Student: What stands out on this target is an acidic glutamate one helical turn from an arginine, so opposite charges sit side by side. The target is an HPt domain-containing protein from bacteria, and the binder is a 73-residue minibinder.
Target sequence: MVEEWMAGNGPRYQFDPAALERNLSGFDDAARRAMLDDLVDELRDRAEAITVAAGAGDREALALEAYALRSCAAICGARALIDLAESLGDKGGSRPGRPQELAKVARARVAETVRALELWRSGETERRPEEEC
Starting binder sequence: MEERKEELEARKRELRKMITDVVDEIEEILEEIERVPGEGDEELRRELEERLAELREYFQELMEVRKALRELQ

A model of the two together, with the target as the first chain:
């Protein structure tokens, strides 16, 4: 996979606009906006659920919520979140950190991806400054 | 009420699995197209469009299921 050259703080690491546009293609602007809002909400909900599961020591719930995070991250091509979700939900969580440490990283990564998505969405509509009331 | 919540939770898990699988398939198709750009990839592009249509339907349904579950809370 050639995305390793993008592993830093590049856009593909936080989310991949080409993947997101492709995955949402075929919807009109209103539907795309609604789906993007829903995606952002799901990402936030999954980060919260992961935090709760990690705090409760509920390994089974943590794995389920991590899998749910991966599915959302895949829609927008958020490589950092995909990698993190696989670490959280799998015995591949061989990192020395505790589940609570990984949950904190997940919250931070989700916040970064959400911010990037919102900036990207703002850039798509920036050419029309008068539409806001 | 309990049966509806259980049905929605099960459907949510099923949709997440279908979404993950279809996105993985989409990525595989895109990698194949990238390996040999422009050569005999018409069928791959048709498959891609079909997978994208499926993804959109699954995601829309997932969001509806999520909304219904929140209303039961």
């Amino acid at each position: 996979m050639v995305e390793e050259w993008m592993a830093g703080n590049g856009p593909r690491y936080q989310f991949d606009p080409a993947a997101l546009e492709r995955n949402l293609s075929g919807f009109d602007d209103a539907a795309r906006r609604a789906m993007l809002d829903d995606l952002v909400d799901e990402l936030r909900d999954r980060a919260e659920a992961i935090t709760v599961a990690a705090g409760a020591g509920d390994r089974e719930a943590l794995a389920l919520e991590a899998y749910a995070l991966r599915s959302c991250a895949a829609i927008c091509g958020a490589r950092a979140l995909i990698d993190l979700a696989e670490s959280l939900g799998d015995k591949g969580g061989s990192r020395p950190g505790r589940p609570q440490e990984l949950a904190k990283v997940a919250r931070a990564r989700v916040a970064e991806t959400v911010r990037a998505l919102e900036l990207w969405r703002s850039g798509e509509t920036e050419r029309r400054p008068e539409e806001e009331c | 009420m309990e049966e509806r919540k259980e049905e929605l939770e099960a459907r949510k898990r099923e949709l997440r699995k279908m979404i993950t699988d279809v996105v993985d398939e989409i990525e595989e198709i895109l990698e194949e197209i990238e390996r040999v750009p422009g050569e005999g990839d018409e069928e791959l592009r048709r498959e891609l469009e079909e997978r994208l249509a499926e993804l959109r339907e699954y995601f829309q349904e997932l969001m509806e299921v999520r909304k219904a579950l929140r209303e039961l809370q």

Tutor: That glutamate is E42 and its neighbour is R46. The site also has greasy patches around M35 and I75, a tyrosine, Y67, and a loop with G26 and F27. The binder lays two helices across it. In helix 1, R16 pairs with E42, and in helix 2, R66 pairs with E42 and D45. Remember that the structures and the effects we discuss all come from a prediction model's view of the interface; no experiment has confirmed any of them.

Student: Let's start with K17R in helix 1. K17 only grazes the target's Y67. What does a different cation do there?

Tutor: The mutation is predicted to leave binding about the same, so the starting design stays the best design so far. R17 rests more fully against Y67. Both side chains are long and positively charged, which probably explains the small difference.

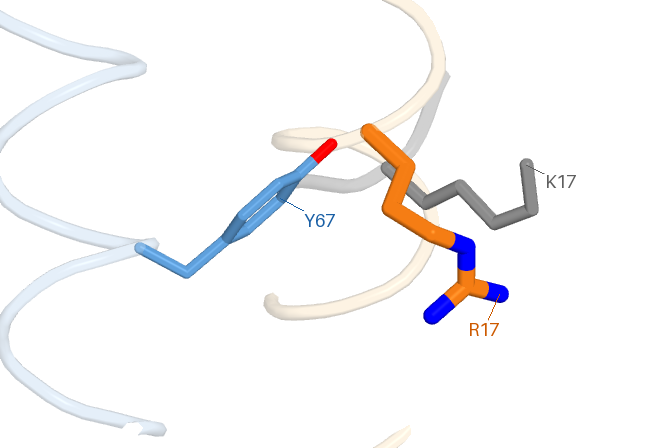
K17R at the target's Y67, with the old lysine in gray, the new arginine in orange and the target in blue. Only one of the repeated predictions is pictured each time, with dashes for its possible hydrogen bonds; only those that persist from model to model count as bonds in the text.

Student: Next, V23I/D24N/F59Y/R66Q. In helix 1, V23 touches the target's A74 and D24 pairs with its R70. In helix 2, F59 sits against M35 and I75, and R66 holds E42 and D45.

Tutor: Together these are predicted to destabilize the complex, and the design is dropped. The model finds no pose it trusts, so there are no new contacts to read. D24N and R66Q both remove charges that had partners, which may contribute, but nothing here separates the four.

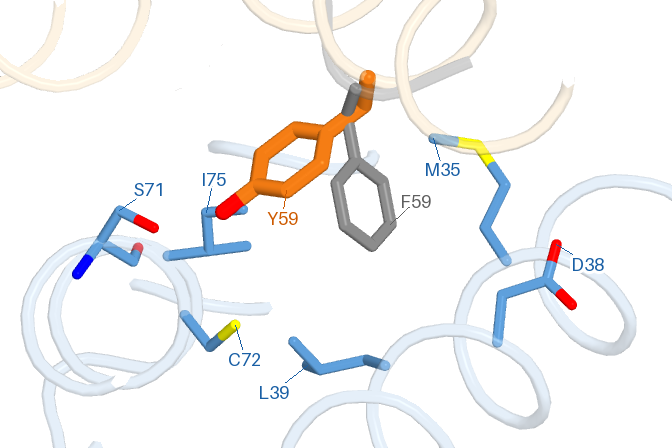
F59Y, laid onto the earlier design's pose, near the target's M35, D38 and I75.

Student: What about F59L alone? It replaces that same helix 2 phenylalanine, next to the target's M35 and I75, with a smaller side chain.

Tutor: This one is predicted to stabilize the complex, and it becomes the best design so far. L59 keeps M35 and I75 and also reaches the target's F27. A compact, flexible greasy side chain probably suits this patch better than a flat ring.

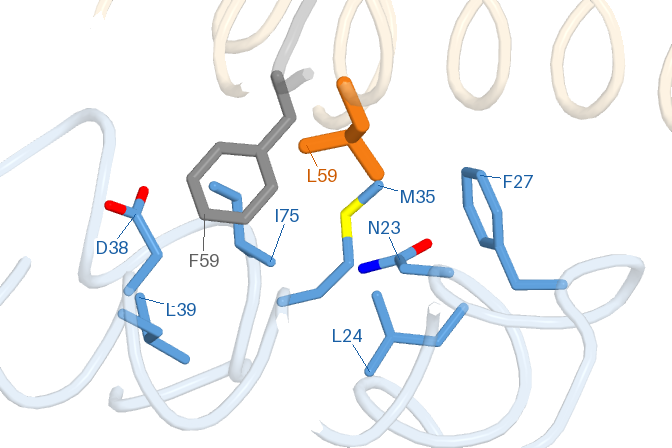
F59L among the target's F27, M35 and I75.

Student: Now R16I in helix 1. R16 pairs with the target's E42, sits near the like-charged R46, and lies against A68 and S71. Isoleucine gives up the charge.

Tutor: No real change is expected, so R16 stays. I16 lies against the target's Y67 and A68, while the binder's K12 forms a salt bridge with E42 and its R66 pairs with D45. K12 may be making up for the lost charge.

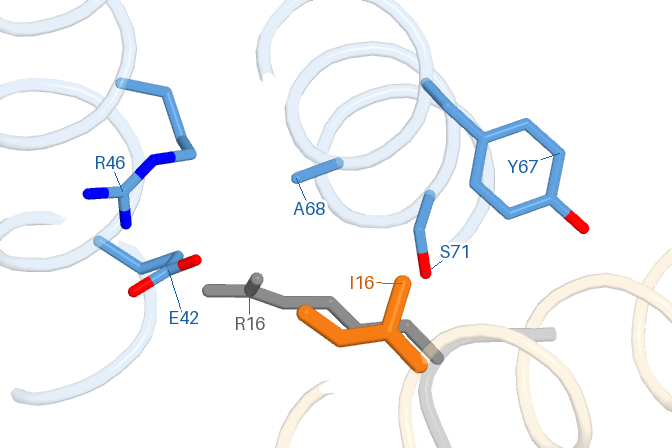
R16I near the target's E42, R46, Y67 and A68.

Student: R13H is also in helix 1, but R13 has no lasting contact with the target. Can it matter?

Tutor: It is expected to help, and H13 is carried forward in the new best design so far. Yet H13 only brushes the target's L64 and Y67, and the binder's R66 now comes close to the like-charged R46. These contacts don't really explain the gain.

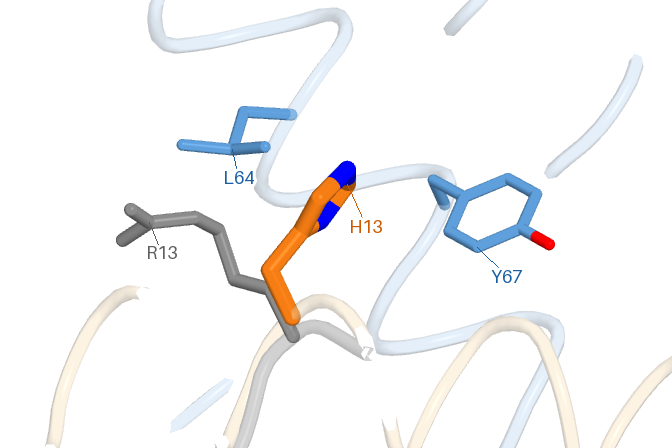
R13H near the target's L64 and Y67.

Student: Then E27Q, further along helix 1. E27 forms a salt bridge with the target's R22, and glutamine is nearly the same size but neutral.

Tutor: The design is predicted to bind worse, so E27 is kept. Q27 has only a light touch on R22. Since size hardly changes, the lost charge pairing is the likely reason.

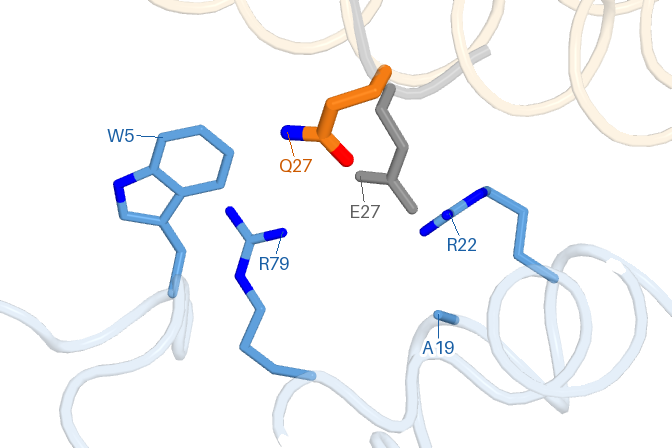
E27Q beside the target's R22.

Student: What if E27Q comes with others, as I26V/E27Q/R56K/R66M? I26 touches the target's R22. In helix 2, R56 hydrogen-bonds to the backbone of S25 and covers G26 and F27, while R66 now pairs with D38, E42 and D45.

Tutor: That combination is predicted to bind far worse, and it is set aside. V26 and Q27 merely skim R22. K56 still covers the loop, bonding to the backbone of G26 instead, but M66 keeps only a greasy contact with D38. Losing the charge at 66 may well hurt, though E27Q already looked harmful alone and the shares can't be separated.

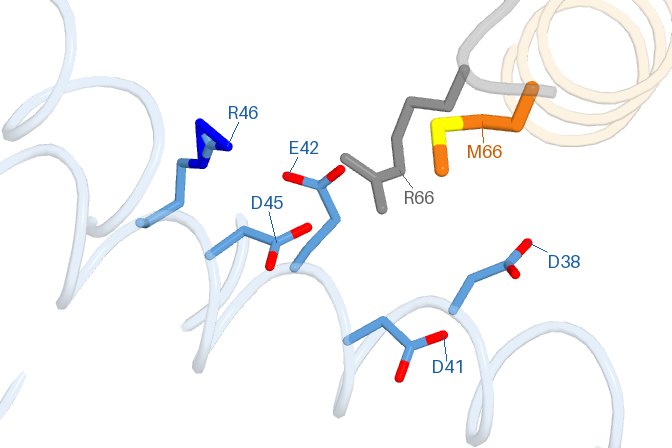
R66M near the target's D38, E42, D45 and R46.

Student: So take position 66 by itself: R66L, which swaps that cation for a greasy side chain facing the target's D38, E42 and D45.

Tutor: On its own it is expected to hurt badly, so R66 remains. The pose shifts, and L66 makes no lasting contact. The binder's D24 also loses its salt bridge with R70, and M63 loses D38. Leucine can't pair with acids, which is the simplest explanation.

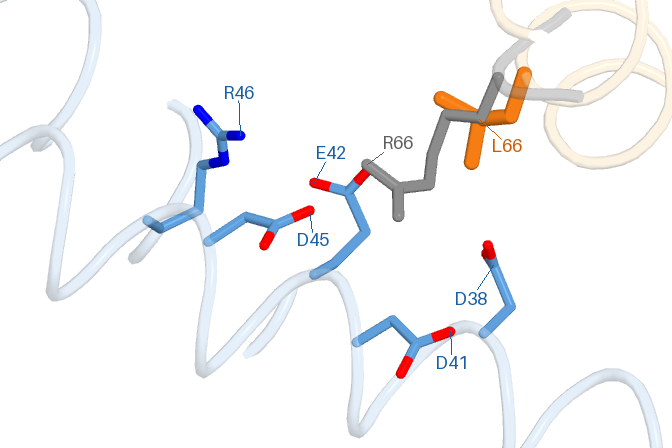
R66L near the target's D38, E42, D45 and R46.

Student: Can we revisit R16I, now that the design carries H13? R16 still pairs with the target's E42 and touches A68 and S71.

Tutor: This time it is predicted to destabilize the complex, and R16 stays. I16 just grazes the target's Y67 and S71. The binder's T20 gains a hydrogen bond to S71 and Q60 reaches F27, but L59 loses I75 and M63 loses D38. Here K12 doesn't step in to pair with E42, which may be why the same mutation now costs something.

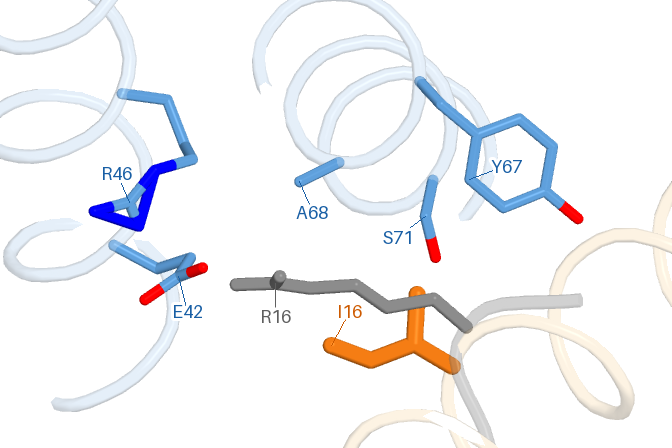
R16I, in the design carrying H13, near the target's E42, R46, Y67 and S71.

Student: Next is R16Y/L52Y/L59F/R66Q. R16 and R66 pair with the target's acids, L52 in helix 2 touches R22, and L59 sits against F27 and I75.

Tutor: It is predicted to bind far worse and goes no further, despite many new contacts. Y16 hydrogen-bonds to the target's E42 and touches Y67, A68 and S71, Y52 reaches R22 and N23, and F59 meets M35, D38, L39 and I75. Q66 keeps just a hydrogen bond to E42. The binder now offers two fewer positive charges to an acidic patch, a plausible cause, but the four mutations can't be told apart.

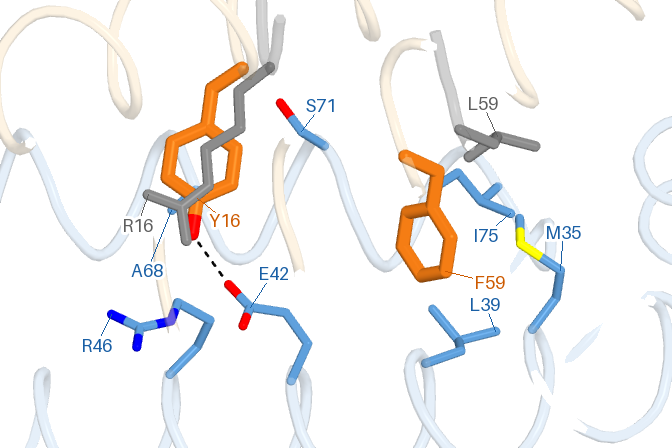
R16Y and L59F near the target's M35, E42, A68, S71 and I75.

Student: And R16S/R56F/M63F/R66K? R16 and R66 hold the acids, R56 covers the G26 and F27 loop, and M63 in helix 2 rests on the target's A34, M35 and D38.

Tutor: A large loss is predicted, so none of the four is kept. No reliable pose emerges, and the contacts can't say which mutation is to blame. R16S does remove a charge that had been paired with E42, which could be part of it.

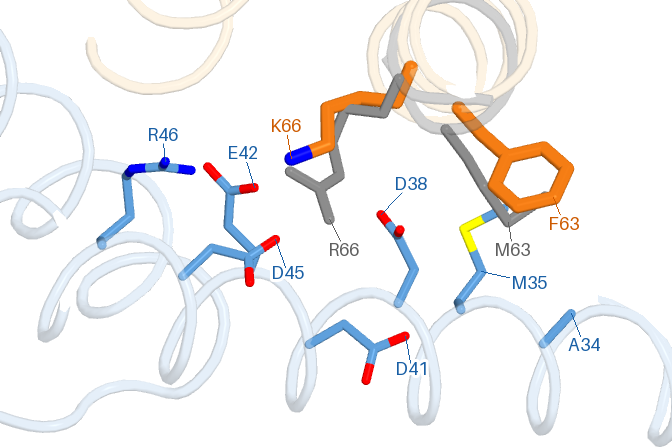
R66K and M63F, laid onto the earlier design's pose, near the target's A34, M35, D38 and E42.

Student: Let me isolate the loop position with R56V. R56 hydrogen-bonds to the backbone of the target's S25 and lies over G26 and F27.

Tutor: Even alone, the mutation is predicted to destabilize the complex strongly, and R56 stays. Again the model offers no dependable pose. Valine has no polar group to make that hydrogen bond, which is a possible reason.

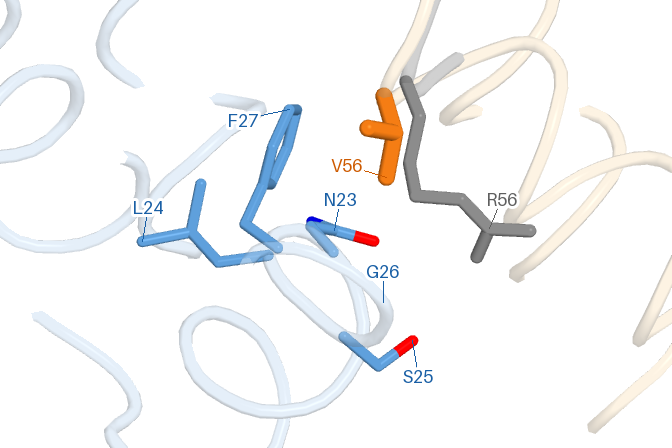
R56V, laid onto the earlier design's pose, near the target's S25, G26 and F27.

Student: Now R66K alone. It keeps the positive charge, but on a slimmer side chain. R66 pairs with the target's D38, E42 and D45 while sitting near the like-charged R46.

Tutor: It is predicted to bind better, and K66 joins the best design so far. K66 still pairs with D38 and E42, gives up D45, and is no longer listed close to R46. Relief from that repulsion may outweigh the lost pairing. It also suggests that R66K wasn't what sank the earlier combination.

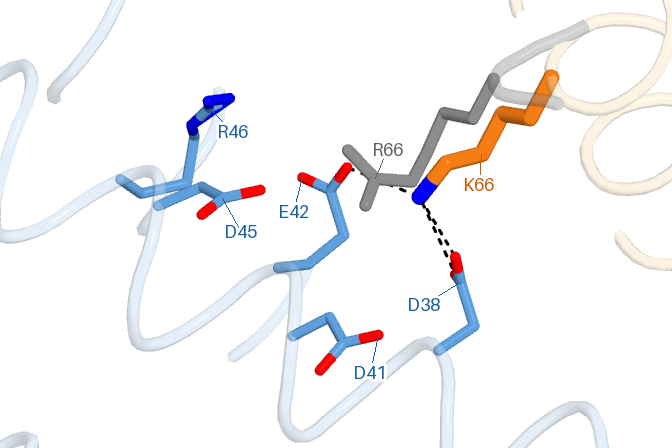
R66K near the target's D38, E42, D45 and R46.

Student: Then I26M/L30R/R56D/M63L. I26 and L30 in helix 1 both touch the target's R22, R56 covers G26 and F27, and M63 rests on A34, M35 and D38.

Tutor: The combination is expected to hurt a great deal, so it is discarded. With no believable pose, no contact can be read. L30R would put a positive charge by the target's positive R22, a likely problem, but it can't be blamed alone.

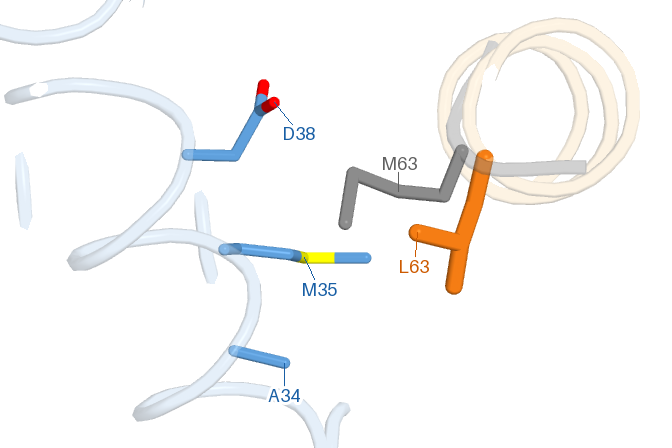
M63L, laid onto the earlier design's pose, near the target's A34, M35 and D38.

Student: How about T20L/L30V/R56A/L62H? T20 in helix 1 touches the target's R70, L30 touches R22, R56 now covers G26 and F27 without its hydrogen bond, and L62 in helix 2 touches nothing lasting.

Tutor: As a set they are predicted to stabilize the complex, and all four are carried forward. L20 meets both Y67 and R70, V30 keeps R22, A56 keeps G26 and F27, and H62 lightly meets E42. The binder's D24 and E27 lose their salt bridges and I26 loses R22, so the gain comes despite real losses. The extra greasy contact from L20 may help, but no single mutation earns the credit.

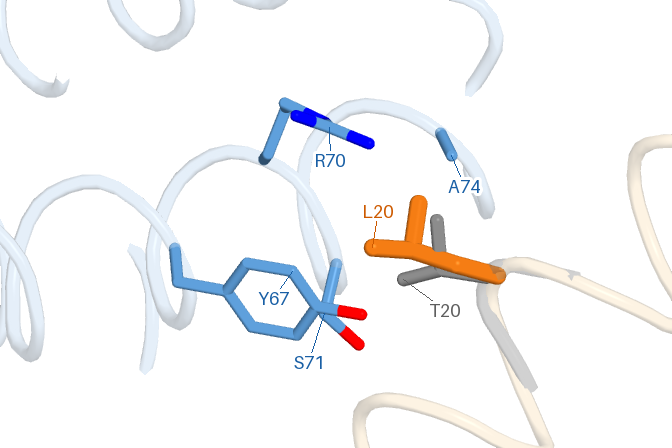
T20L near the target's Y67 and R70.

Student: L52Q swaps a greasy helix 2 side chain, which sits against the target's R22, for a polar one.

Tutor: The complex is predicted to be neither more nor less stable, so L52 is kept. Q52 hydrogen-bonds to the backbone of R22 and to S25, while the binder's V23 gains N23 and L59 gains M35. Polar contacts probably replace the greasy one at roughly equal value.

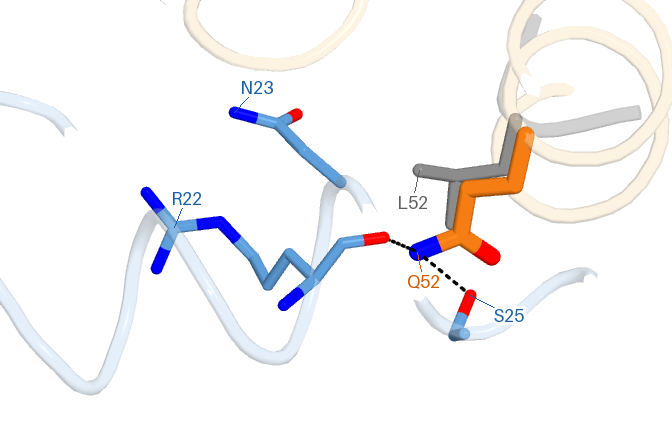
L52Q near the target's R22, N23 and S25.

Student: Back to position 17, with K17E. The lysine lies against the target's Y67, and this mutation reverses its charge.

Tutor: It is predicted to bind far worse, and K17 stays. The binder takes up a different pose, in which E17 has no lasting contact. A cation sits well beside an aromatic ring and an acid doesn't, a reason that also fits the harmless K17R.

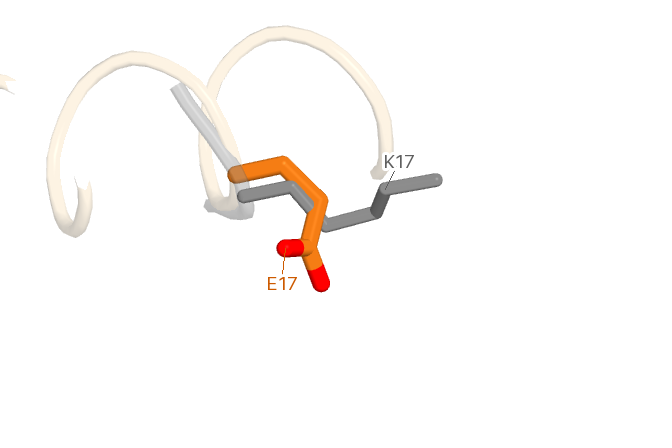
K17E, with the old binder laid onto the new pose and no target residue close enough to draw.

Student: And K5R, near the start of helix 1, where K5 doesn't touch the target?

Tutor: Binding is expected to stay about the same, so K5 is kept. R5 doesn't touch the target either, and the charge is unchanged, so there is little to alter the interface.

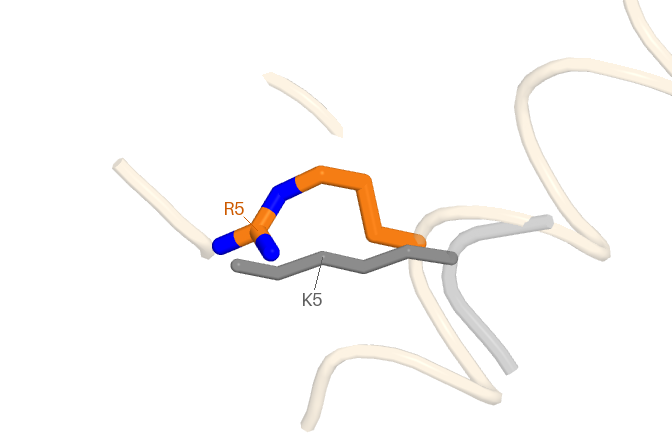
K5R, with no target residue close enough to draw.

Student: So which design finishes on top?

Tutor: The one carrying R13H, T20L, L30V, R56A, F59L, L62H and R66K. It is predicted to bind far better than the starting design, with a confidently modelled interface.
Final binder sequence: MEERKEELEARKHELRKMILDVVDEIEEIVEEIERVPGEGDEELRRELEERLAELAEYLQEHMEVKKALRELQ

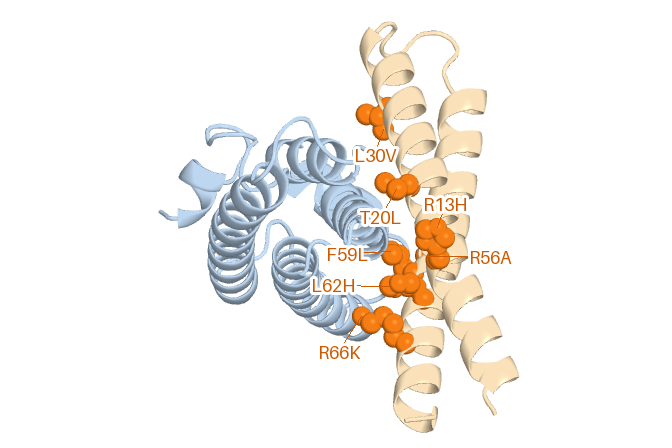
The whole final complex, with the target in pale blue, the binder in pale orange and the side chains that differ from the start as orange spheres.

Student: What, then, does this target want from a binder?

Tutor: The predictions favor a cation at 66 facing the target's D38 and E42, with lysine ahead of arginine. Leucine there is costly by itself, and the designs with glutamine or methionine also fare badly. At 16, arginine for E42 is the safer choice, since isoleucine is neutral in one background and harmful in another. At 17, either cation suits Y67, and an acid should be avoided.

Student: And the greasy positions?

Tutor: At 59, leucine is favored over phenylalanine against F27 and I75. I19, V23, L55 and M63 complete the greasy contacts, though none is tested alone. Facing R22, position 52 accepts leucine or glutamine, and 30 works with leucine or valine; arginine at 30 appears only in a failing combination. L20 against Y67 and A56 over the G26 and F27 loop look promising, but they arrived together. Valine at 56 is best avoided, at least where it was tried. Keeping E27 is sensible, with some doubt, because its salt bridge with R22 is absent from the final design. Above all, match charge to the acids and keep greasy side chains compact.